The target is a LytTR family DNA-binding domain-containing protein from Eubacteriales, and the sequence used here may be just one domain of it.

Target sequence: MQTGFGSFFENDLCLPAHKFPINVNRTIILLDIRQIVYIETCCRSCIIHTVSRDYTENQLLGEYEKRLSSCGFYRIHKSYLINLNYISEMFPWANNSMAVKMQGFEKEILPVGREKIKQFKQIIGV

The site consists mostly of strands and loops, with aromatic and aliphatic side chains flanked by lysines. A 92-residue minibinder meets it with two helices.

Starting design: NEENSAEEKSPEEMEEIWKEIKGGNLESFDMFLKLLKASGKLSDDSVNELMSDVIGYAEIELRDEGFSPDDREEKLKELLKELEKRWKEFRQ

Folding the sequences together gives this model.
């Protein structure tokens, strides 16, 4: 529940626009959070997969996790932060593991880290 | 709380990790073959997609455990050959 005038002001600057600034080759690009499907690590960078195209930013996955955790994103693995609204399929795997596929990226199977499985199942109701 | 080094995992430990990864993925493959058959979706296309999924999952597991790119390529080729063998036996 919103509890105060201060909470409202802090969220107003970000919520109405759904804008997510990233820095790509010294250019600031304003992404629409609702179009981000998932983010993965790649060497020292992260690849941001959206419904239209990929972006690469020199940033840690943990920083995206901090910025997006309240927006329906969940870190399923040390290398993957996914938008829960874009899960296409979920699979059980051997050794009580799980994997997911994301909408528009069904050629890529993404593992759910063992330590994440319990909470992930709770979040999605399985 | 010091970082782990490459020397922490012996060749024997890496081989055991590979055996567990291979076995688990073969088990998952066998399970999904049976599910495809039971649901009437068994075909060369669906099984090829399943093989790609199993290989992709195993590749990520191998990266997580610190296998080198060359080792991963070798292990994934071994796994793929085994998947193809199991598919041939299953569809007879």
């Amino acid at each position: 529940m919103q509890t105060g005038f201060g909470s409202f002001f802090e969220n107003d600057l970000c919520l109405p626009a759904h804008k997510f600034p990233i820095n790509v080759n010294r250019t600031i690009i304003l992404l629409d959070i609702r179009q981000i499907v998932y983010i993965e690590t790649c060497c020292r960078s992260c690849i941001i997969h959206t419904v239209s195209r990929d972006y690469t930013e020199n940033q840690l996955l943990g920083e995206y996790e901090k910025r997006l955790s309240s927006c329906g994103f969940y870190r399923i693995h040390k290398s993957y932060l996914i938008n829960l609204n874009y899960i296409s399929e979920m699979f059980p795997w051997a050794n009580n593991s799980m994997a997911v596929k994301m909408q528009g990226f069904e050629k890529e199977i993404l593992p759910v880290g063992r330590e994440k499985i319990k909470q992930f199942k709770q979040i999605i109701g399985v | 709380n010091e970082e782990n080094s490459a020397e922490e995992k012996s060749p024997e430990e890496m081989e055991e990790i590979w055996k567990e990864i291979k076995g688990g993925n073969l088990e998952s493959f066998d399970m999904f073959l049976k599910l495809l058959k039971a649901s009437g979706k068994l075909s060369d296309d669906s099984v090829n997609e399943l093989m790609s999924d199993v290989i992709g999952y195993a590749e990520i597991e191998l990266r997580d455990e610190g296998f080198s790119p060359d080792d991963r390529e070798e292990k994934l080729k071994e796994l793929l050959k085994e998947l193809e063998k199991r598919w041939k036996e299953f569809r007879q």

At the outset, the binder's first helix lies against target Phe91, Trp93 and Ala94. Its second helix also covers Trp93, and runs from Lys101 past Ile109, Ala99 and Pro111 to Tyr80, His77 and Lys78. Every structure and outcome below comes from computational prediction, and none has been tested experimentally. Each variant is built on the best design so far, called the working design, and compared with it. All mutations are in the binder.

## F32L and I60H

Binder Phe32, in the first helix, rests against target Phe91 and Trp93, while Ile60, in the second, lies against Tyr80 and Pro111. Replacing them with leucine and histidine is predicted to be strongly deleterious. The model cannot place this variant reliably, and with two contact residues changed together, neither can be singled out.

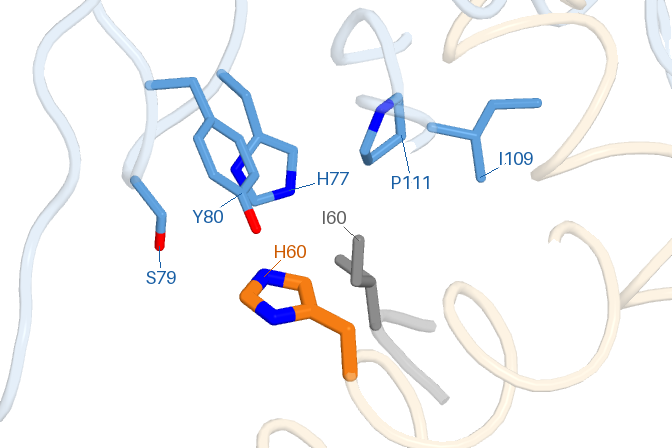
I60H near target His77, Tyr80, Ile109 and Pro111, overlaid on the earlier design's pose, with the old side chain gray, the new one orange and target residues blue. Dashes in these pictures mark polar contacts in a single prediction; a bond that most other predictions lack is treated as absent in the text.

## I60L

Here only Ile60 changes, presenting leucine to target Tyr80 and Pro111. The prediction is strongly deleterious, with no dependable binding pose. Since leucine matches isoleucine in size and hydrophobicity, this spot probably depends on side-chain shape.

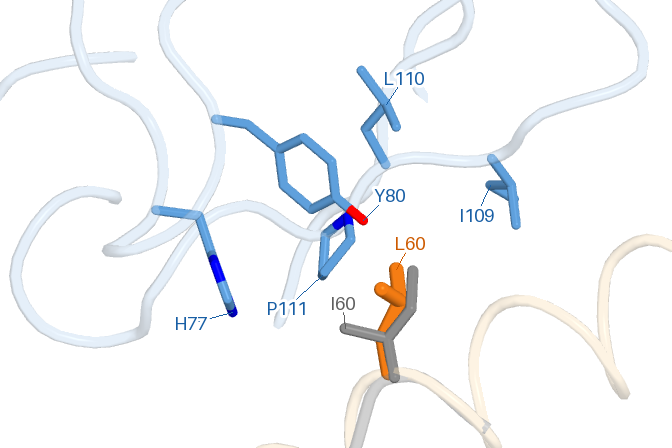
I60L overlaid on the earlier pose, beside target Tyr80, Ile109 and Pro111.

## S52R

Binder Ser52, in the second helix, has no stable contact with the target. Arginine in its place is predicted to be beneficial and joins the working design. Arg52 makes no lasting contact either, so the interface does not explain the gain. Arginine's greater helix propensity is one possibility.

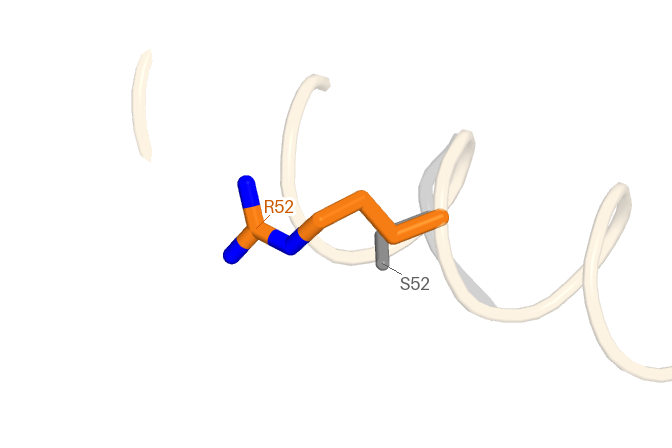
S52R, with no target residue close enough to draw.

## E20Y, G56Q and I60H

Binder Glu20, in the first helix, has no regular partner. In the second, Gly56 only grazes target Ile109, and Ile60 still lies against Tyr80 and Pro111. Together the three mutations are predicted to be beneficial, and all are carried forward.

Tyr20 now leans on target Asn95. Gln56 rests against Ile109 and hydrogen bonds to the backbone of Lys107 and Ile109. His60 keeps isoleucine's neighbors and adds hydrogen bonds to Tyr80 and the Ile109 backbone. Binder Asp64 loses its packing against Lys78 but retains their salt bridge.

Satisfying the target loop's exposed backbone plausibly helps, though no single mutation can take the credit. Histidine's acceptance here casts suspicion on F32L in the first variant, but its surroundings have also changed.

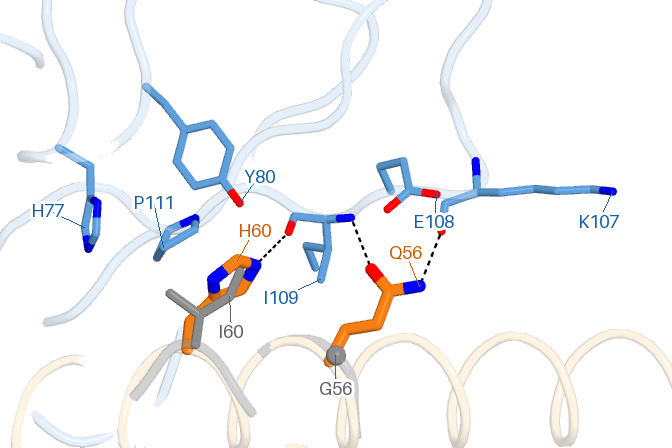
I60H and G56Q with target His77, Tyr80, Lys107, Glu108, Ile109 and Pro111.

## D64Q

Binder Asp64, in the second helix, hydrogen bonds to target His77 and forms a salt bridge with Lys78. Glutamine here is predicted to be strongly deleterious. Gln64 preserves the bond to His77, but its uncharged amide cannot form the salt bridge. The negative charge therefore seems to be what matters, although glutamine's extra length may contribute.

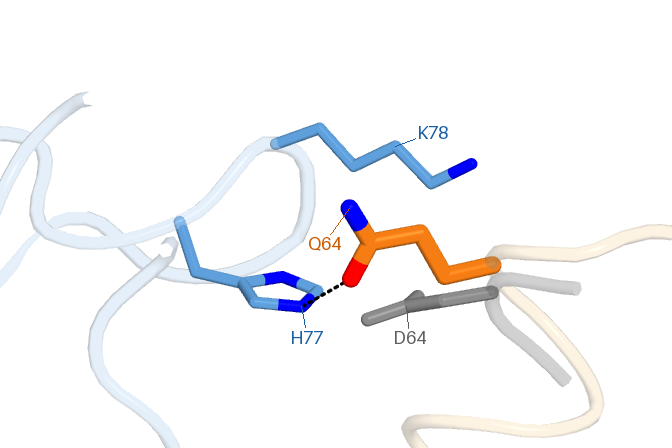
D64Q beside target His77 and Lys78.

## V54A and D64T

Binder Val54, in the second helix, sits against target Trp93, and Asp64 engages His77 and Lys78. Swapping in alanine and threonine gives a strongly deleterious prediction.

Both new side chains scarcely reach those partners. Binder Tyr57 picks up a hydrogen bond to Ser97 and contact with Ile109, which does not compensate. The lost charge at position 64 could be explanation enough, leaving the cost of V54A uncertain.

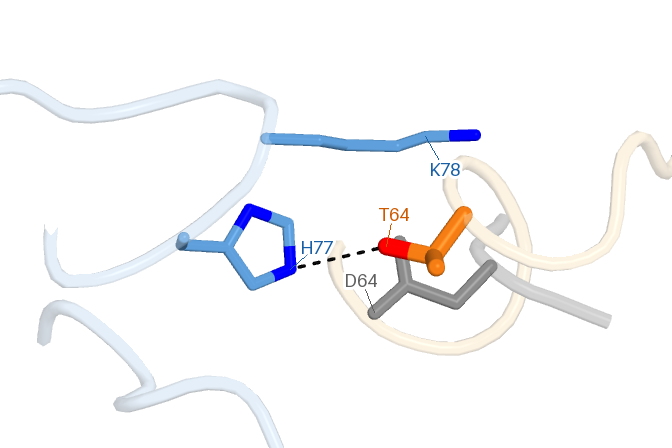
D64T beside target His77 and Lys78.

## E27N and E61T

Binder Glu27, in the first helix, touches target Ala94, whereas Glu61, in the second, has no consistent contact. This pair is predicted to be deleterious.

Neither Asn27 nor Thr61 holds on to the target, though Tyr57 gains a hydrogen bond to Ser97. The lost Ala94 contact may be responsible, but both replacements also remove negative charge and suit a helix less well than glutamate.

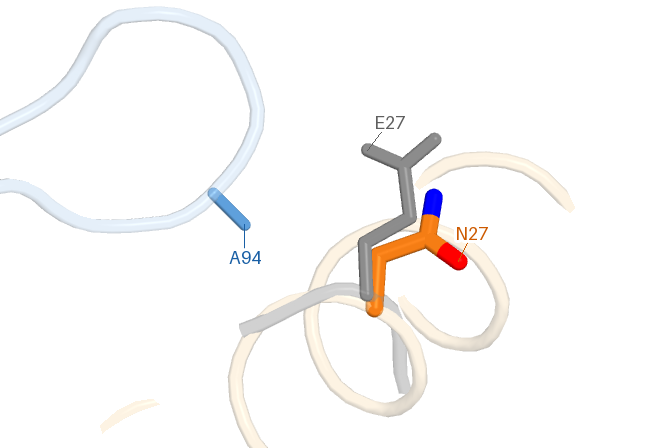
E27N next to target Ala94.

## Y20E, R52P and D64A

This variant alters binder Tyr20, which leans on target Asn95, Arg52, which has no stable partner, and Asp64, which pairs with His77 and Lys78. The combination is predicted to be strongly deleterious, and no trustworthy pose emerges.

Each mutation is a plausible cause. Glutamate removes the ring beside Asn95, proline tends to break a helix, and alanine cannot pair with Lys78.

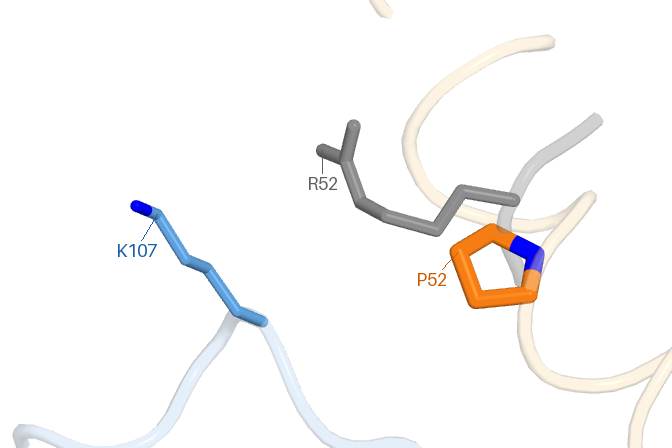
R52P overlaid on the earlier pose, near target Lys107.

## K22F and Y57F

Binder Lys22, in the first helix, makes no sustained target contact. Tyr57, in the second, nestles among target Trp93, Ala99 and Pro111. Phenylalanine at both positions is predicted to be beneficial, and both mutations enter the working design.

Phe57 keeps the tyrosine's contacts and adds Ser97, while binder Tyr20 gains a backbone-mediated hydrogen bond with Asn95. Dropping the hydroxyl may let the ring settle better into this largely nonpolar patch. Phe22 stays clear of the target, but an indirect contribution cannot be excluded.

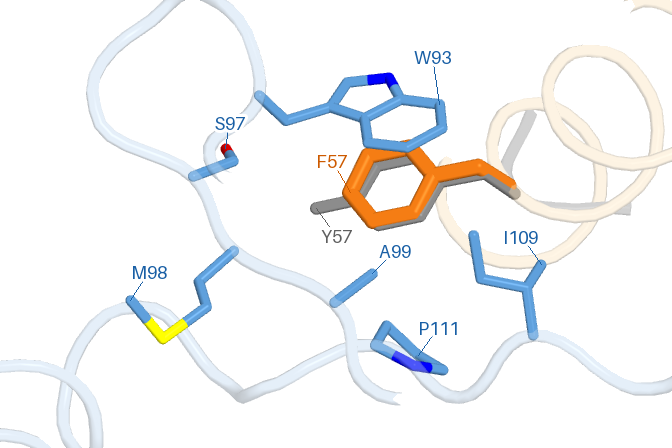
Y57F among target Trp93, Ser97, Met98, Ala99, Ile109 and Pro111.

## E15N and L26A

Binder Glu15 and Leu26 both lie in the first helix, and neither has a steady partner on the target. Mutating them is predicted to be strongly deleterious, leaving the complex without a reliable pose.

Direct contacts offer no explanation. Leu26 may support the binder's own fold, or asparagine may weaken the helix.

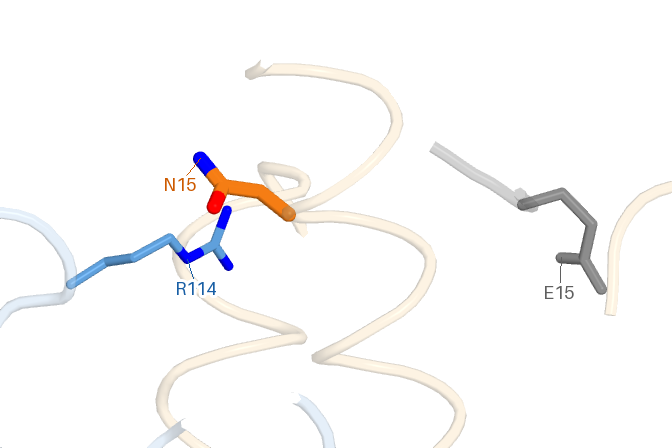
E15N overlaid on the earlier pose, near target Arg114.

## F32M and F57A

Binder Phe32 contacts target Phe91 and Trp93, and Phe57 contacts Trp93, Ser97, Ala99 and Pro111. With methionine and alanine in their places, the predicted effect is strongly deleterious.

The model finds no convincing arrangement. Removing both rings probably strips much of the nonpolar cover from Trp93, though their separate costs cannot be read from this variant.

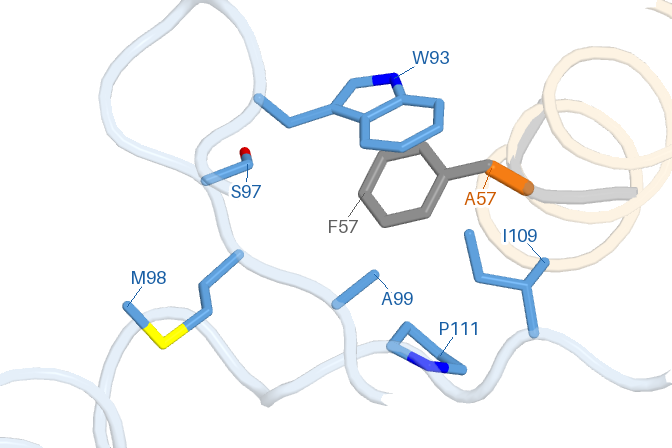
F57A overlaid on the earlier pose, with target Trp93, Ser97, Ala99 and Pro111.

## F57Q

Glutamine alone replaces binder Phe57, amid target Trp93, Ser97, Ala99 and Pro111. This mutation is predicted to be strongly deleterious, and the pose becomes uncertain.

Here the effect belongs to position 57. A flexible polar amide likely cannot supply the broad, flat surface that a ring offers to tryptophan and proline.

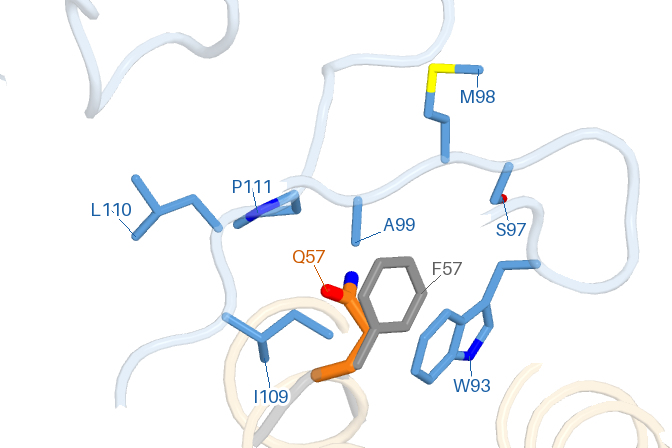
F57Q overlaid on the earlier pose, with target Trp93, Ser97, Ala99 and Pro111.

## Y20S and V54T

Binder Tyr20 both touches and hydrogen bonds with target Asn95, and Val54 sits against Trp93. The change to serine and threonine comes out as deleterious in the prediction.

Ser20 and Thr54 only brush their partners, and binder His60 loses its hydrogen bond to the Ile109 backbone. Serine probably lacks the reach, while threonine puts a hydroxyl where valine offered the tryptophan a methyl group. Either could account for the decline.

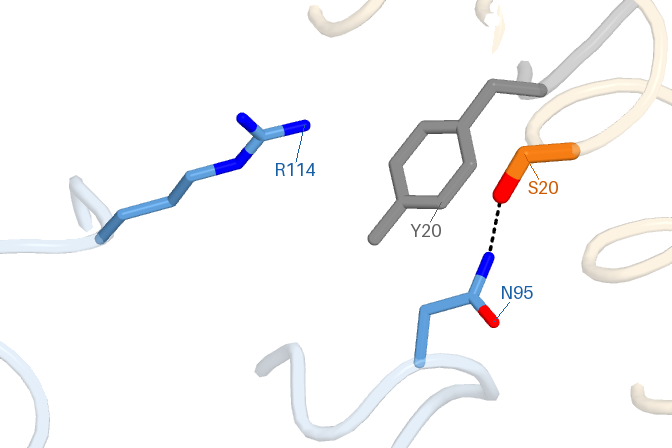
Y20S near target Asn95 and Arg114.

## D53V and V54Q

In the second helix, binder Asp53 forms a salt bridge with target Lys101 and touches Ile109, while its neighbor Val54 meets Trp93. Valine and glutamine at these positions are predicted to be strongly deleterious.

No credible pose remains. The pair puts a nonpolar group by the lysine and a polar one by the tryptophan, so both are plausible mismatches.

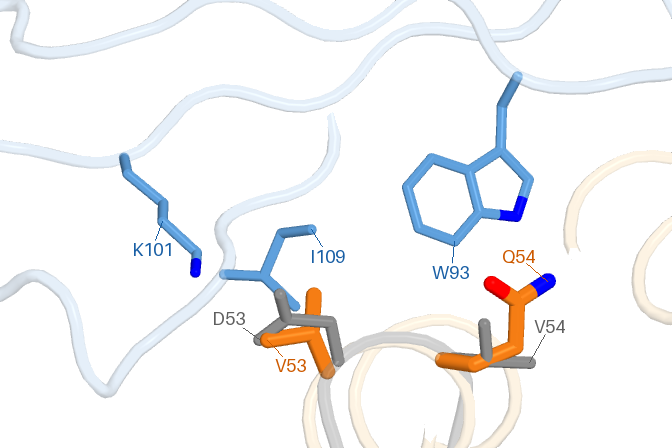
D53V and V54Q overlaid on the earlier pose, with target Trp93, Lys101 and Ile109.

## Y20Q and S28M

Both mutations fall in the first helix, where binder Tyr20 engages target Asn95, and Ser28 touches Trp93 and hydrogen bonds to the Ala94 backbone. The variant is predicted to be deleterious.

Gln20 makes only glancing contact with Asn95. Met28 lies against Trp93 and Ala94 but loses the hydrogen bond, and binder Glu27 slips away from Ala94. The added nonpolar bulk apparently does not repay the losses at these positions.

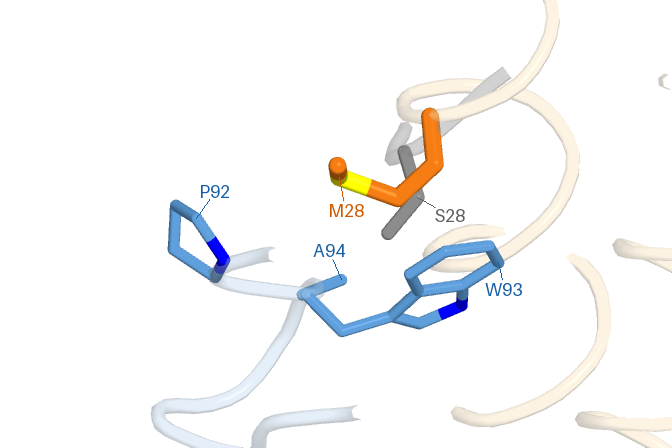
S28M beside target Pro92, Trp93 and Ala94.

## F32L and F57D

Binder Phe32, against target Phe91 and Trp93, becomes leucine, and Phe57, among Trp93, Ser97, Ala99 and Pro111, becomes aspartate. The predicted outcome is strongly deleterious, with no well-defined placement.

Burying a carboxylate in the nonpolar patch could explain this unaided, given the result with glutamine. The contribution of F32L remains unresolved.

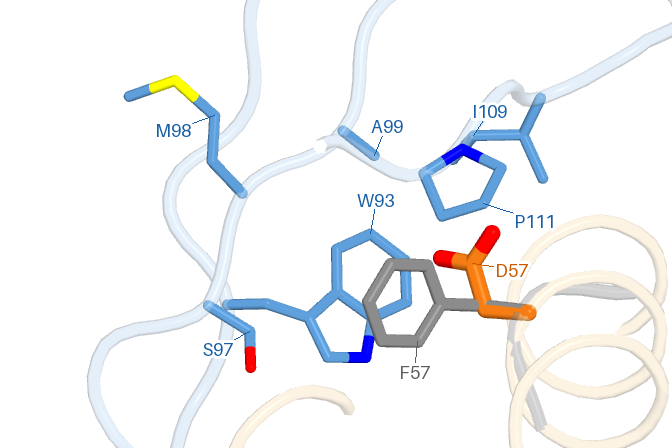
F57D overlaid on the earlier pose, with target Trp93, Ser97, Ala99 and Pro111.

## N48A

Binder Asn48, in the second helix, has no persistent target contact. Alanine is predicted to be neutral, and the working design stays as it is. Ala48 also stays off the target, consistent with a position that contributes little to the interface.

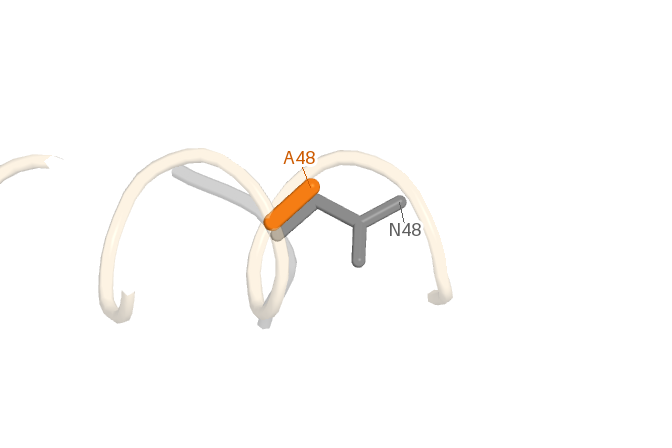
N48A, with no target residue close enough to draw.

## What the target wants

The best design overall carries E20Y, K22F, S52R, G56Q, Y57F and I60H. It is predicted to be far better than the starting design, and its interface is modelled with confidence.

Final design: NEENSAEEKSPEEMEEIWKYIFGGNLESFDMFLKLLKASGKLSDDSVNELMRDVIQFAEHELRDEGFSPDDREEKLKELLKELEKRWKEFRQ

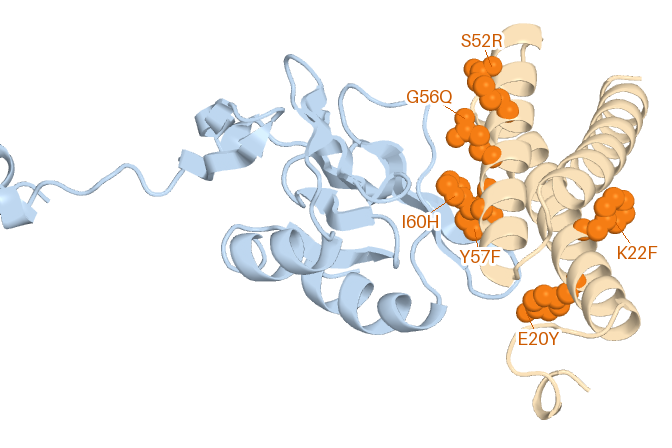
The whole final complex, with the target pale blue, the binder pale orange and side chains that differ from the start as orange spheres.

The predictions favor a nonpolar center around target Trp93. An aromatic ring at binder position 57 is the best-supported part, with phenylalanine in the best design. Phe32 and Val54 complete the cover, and every variant replacing either fares worse, though always with another mutation present.

Around that center, the predictions favor well-placed polar groups. Binder Asp64 supplies the negative charge for target Lys78 and bonds to His77, while Asp53 and, in the final model, Glu49 pair with Lys101. Gln56 and His60 bond to the backbone of the loop bearing Ile109, with His60 also resting on Tyr80 and Pro111. On the first helix, Asn25 bonds to Trp93, a small Ser28 bonds to the Ala94 backbone, Glu27 touches Ala94, and Tyr20 reaches Asn95. Support for these first-helix residues comes only from modelled contacts or combined mutations.

The predictions argue most directly against trading the ring at 57 for a polar side chain, removing the charge at 64, or using leucine at 60. Proline within the second helix and smaller or polar residues at 54 also look risky. Positions away from the target deserve care too, since S52R is predicted to help and the E15N and L26A pair to do great harm without any of them holding a steady contact.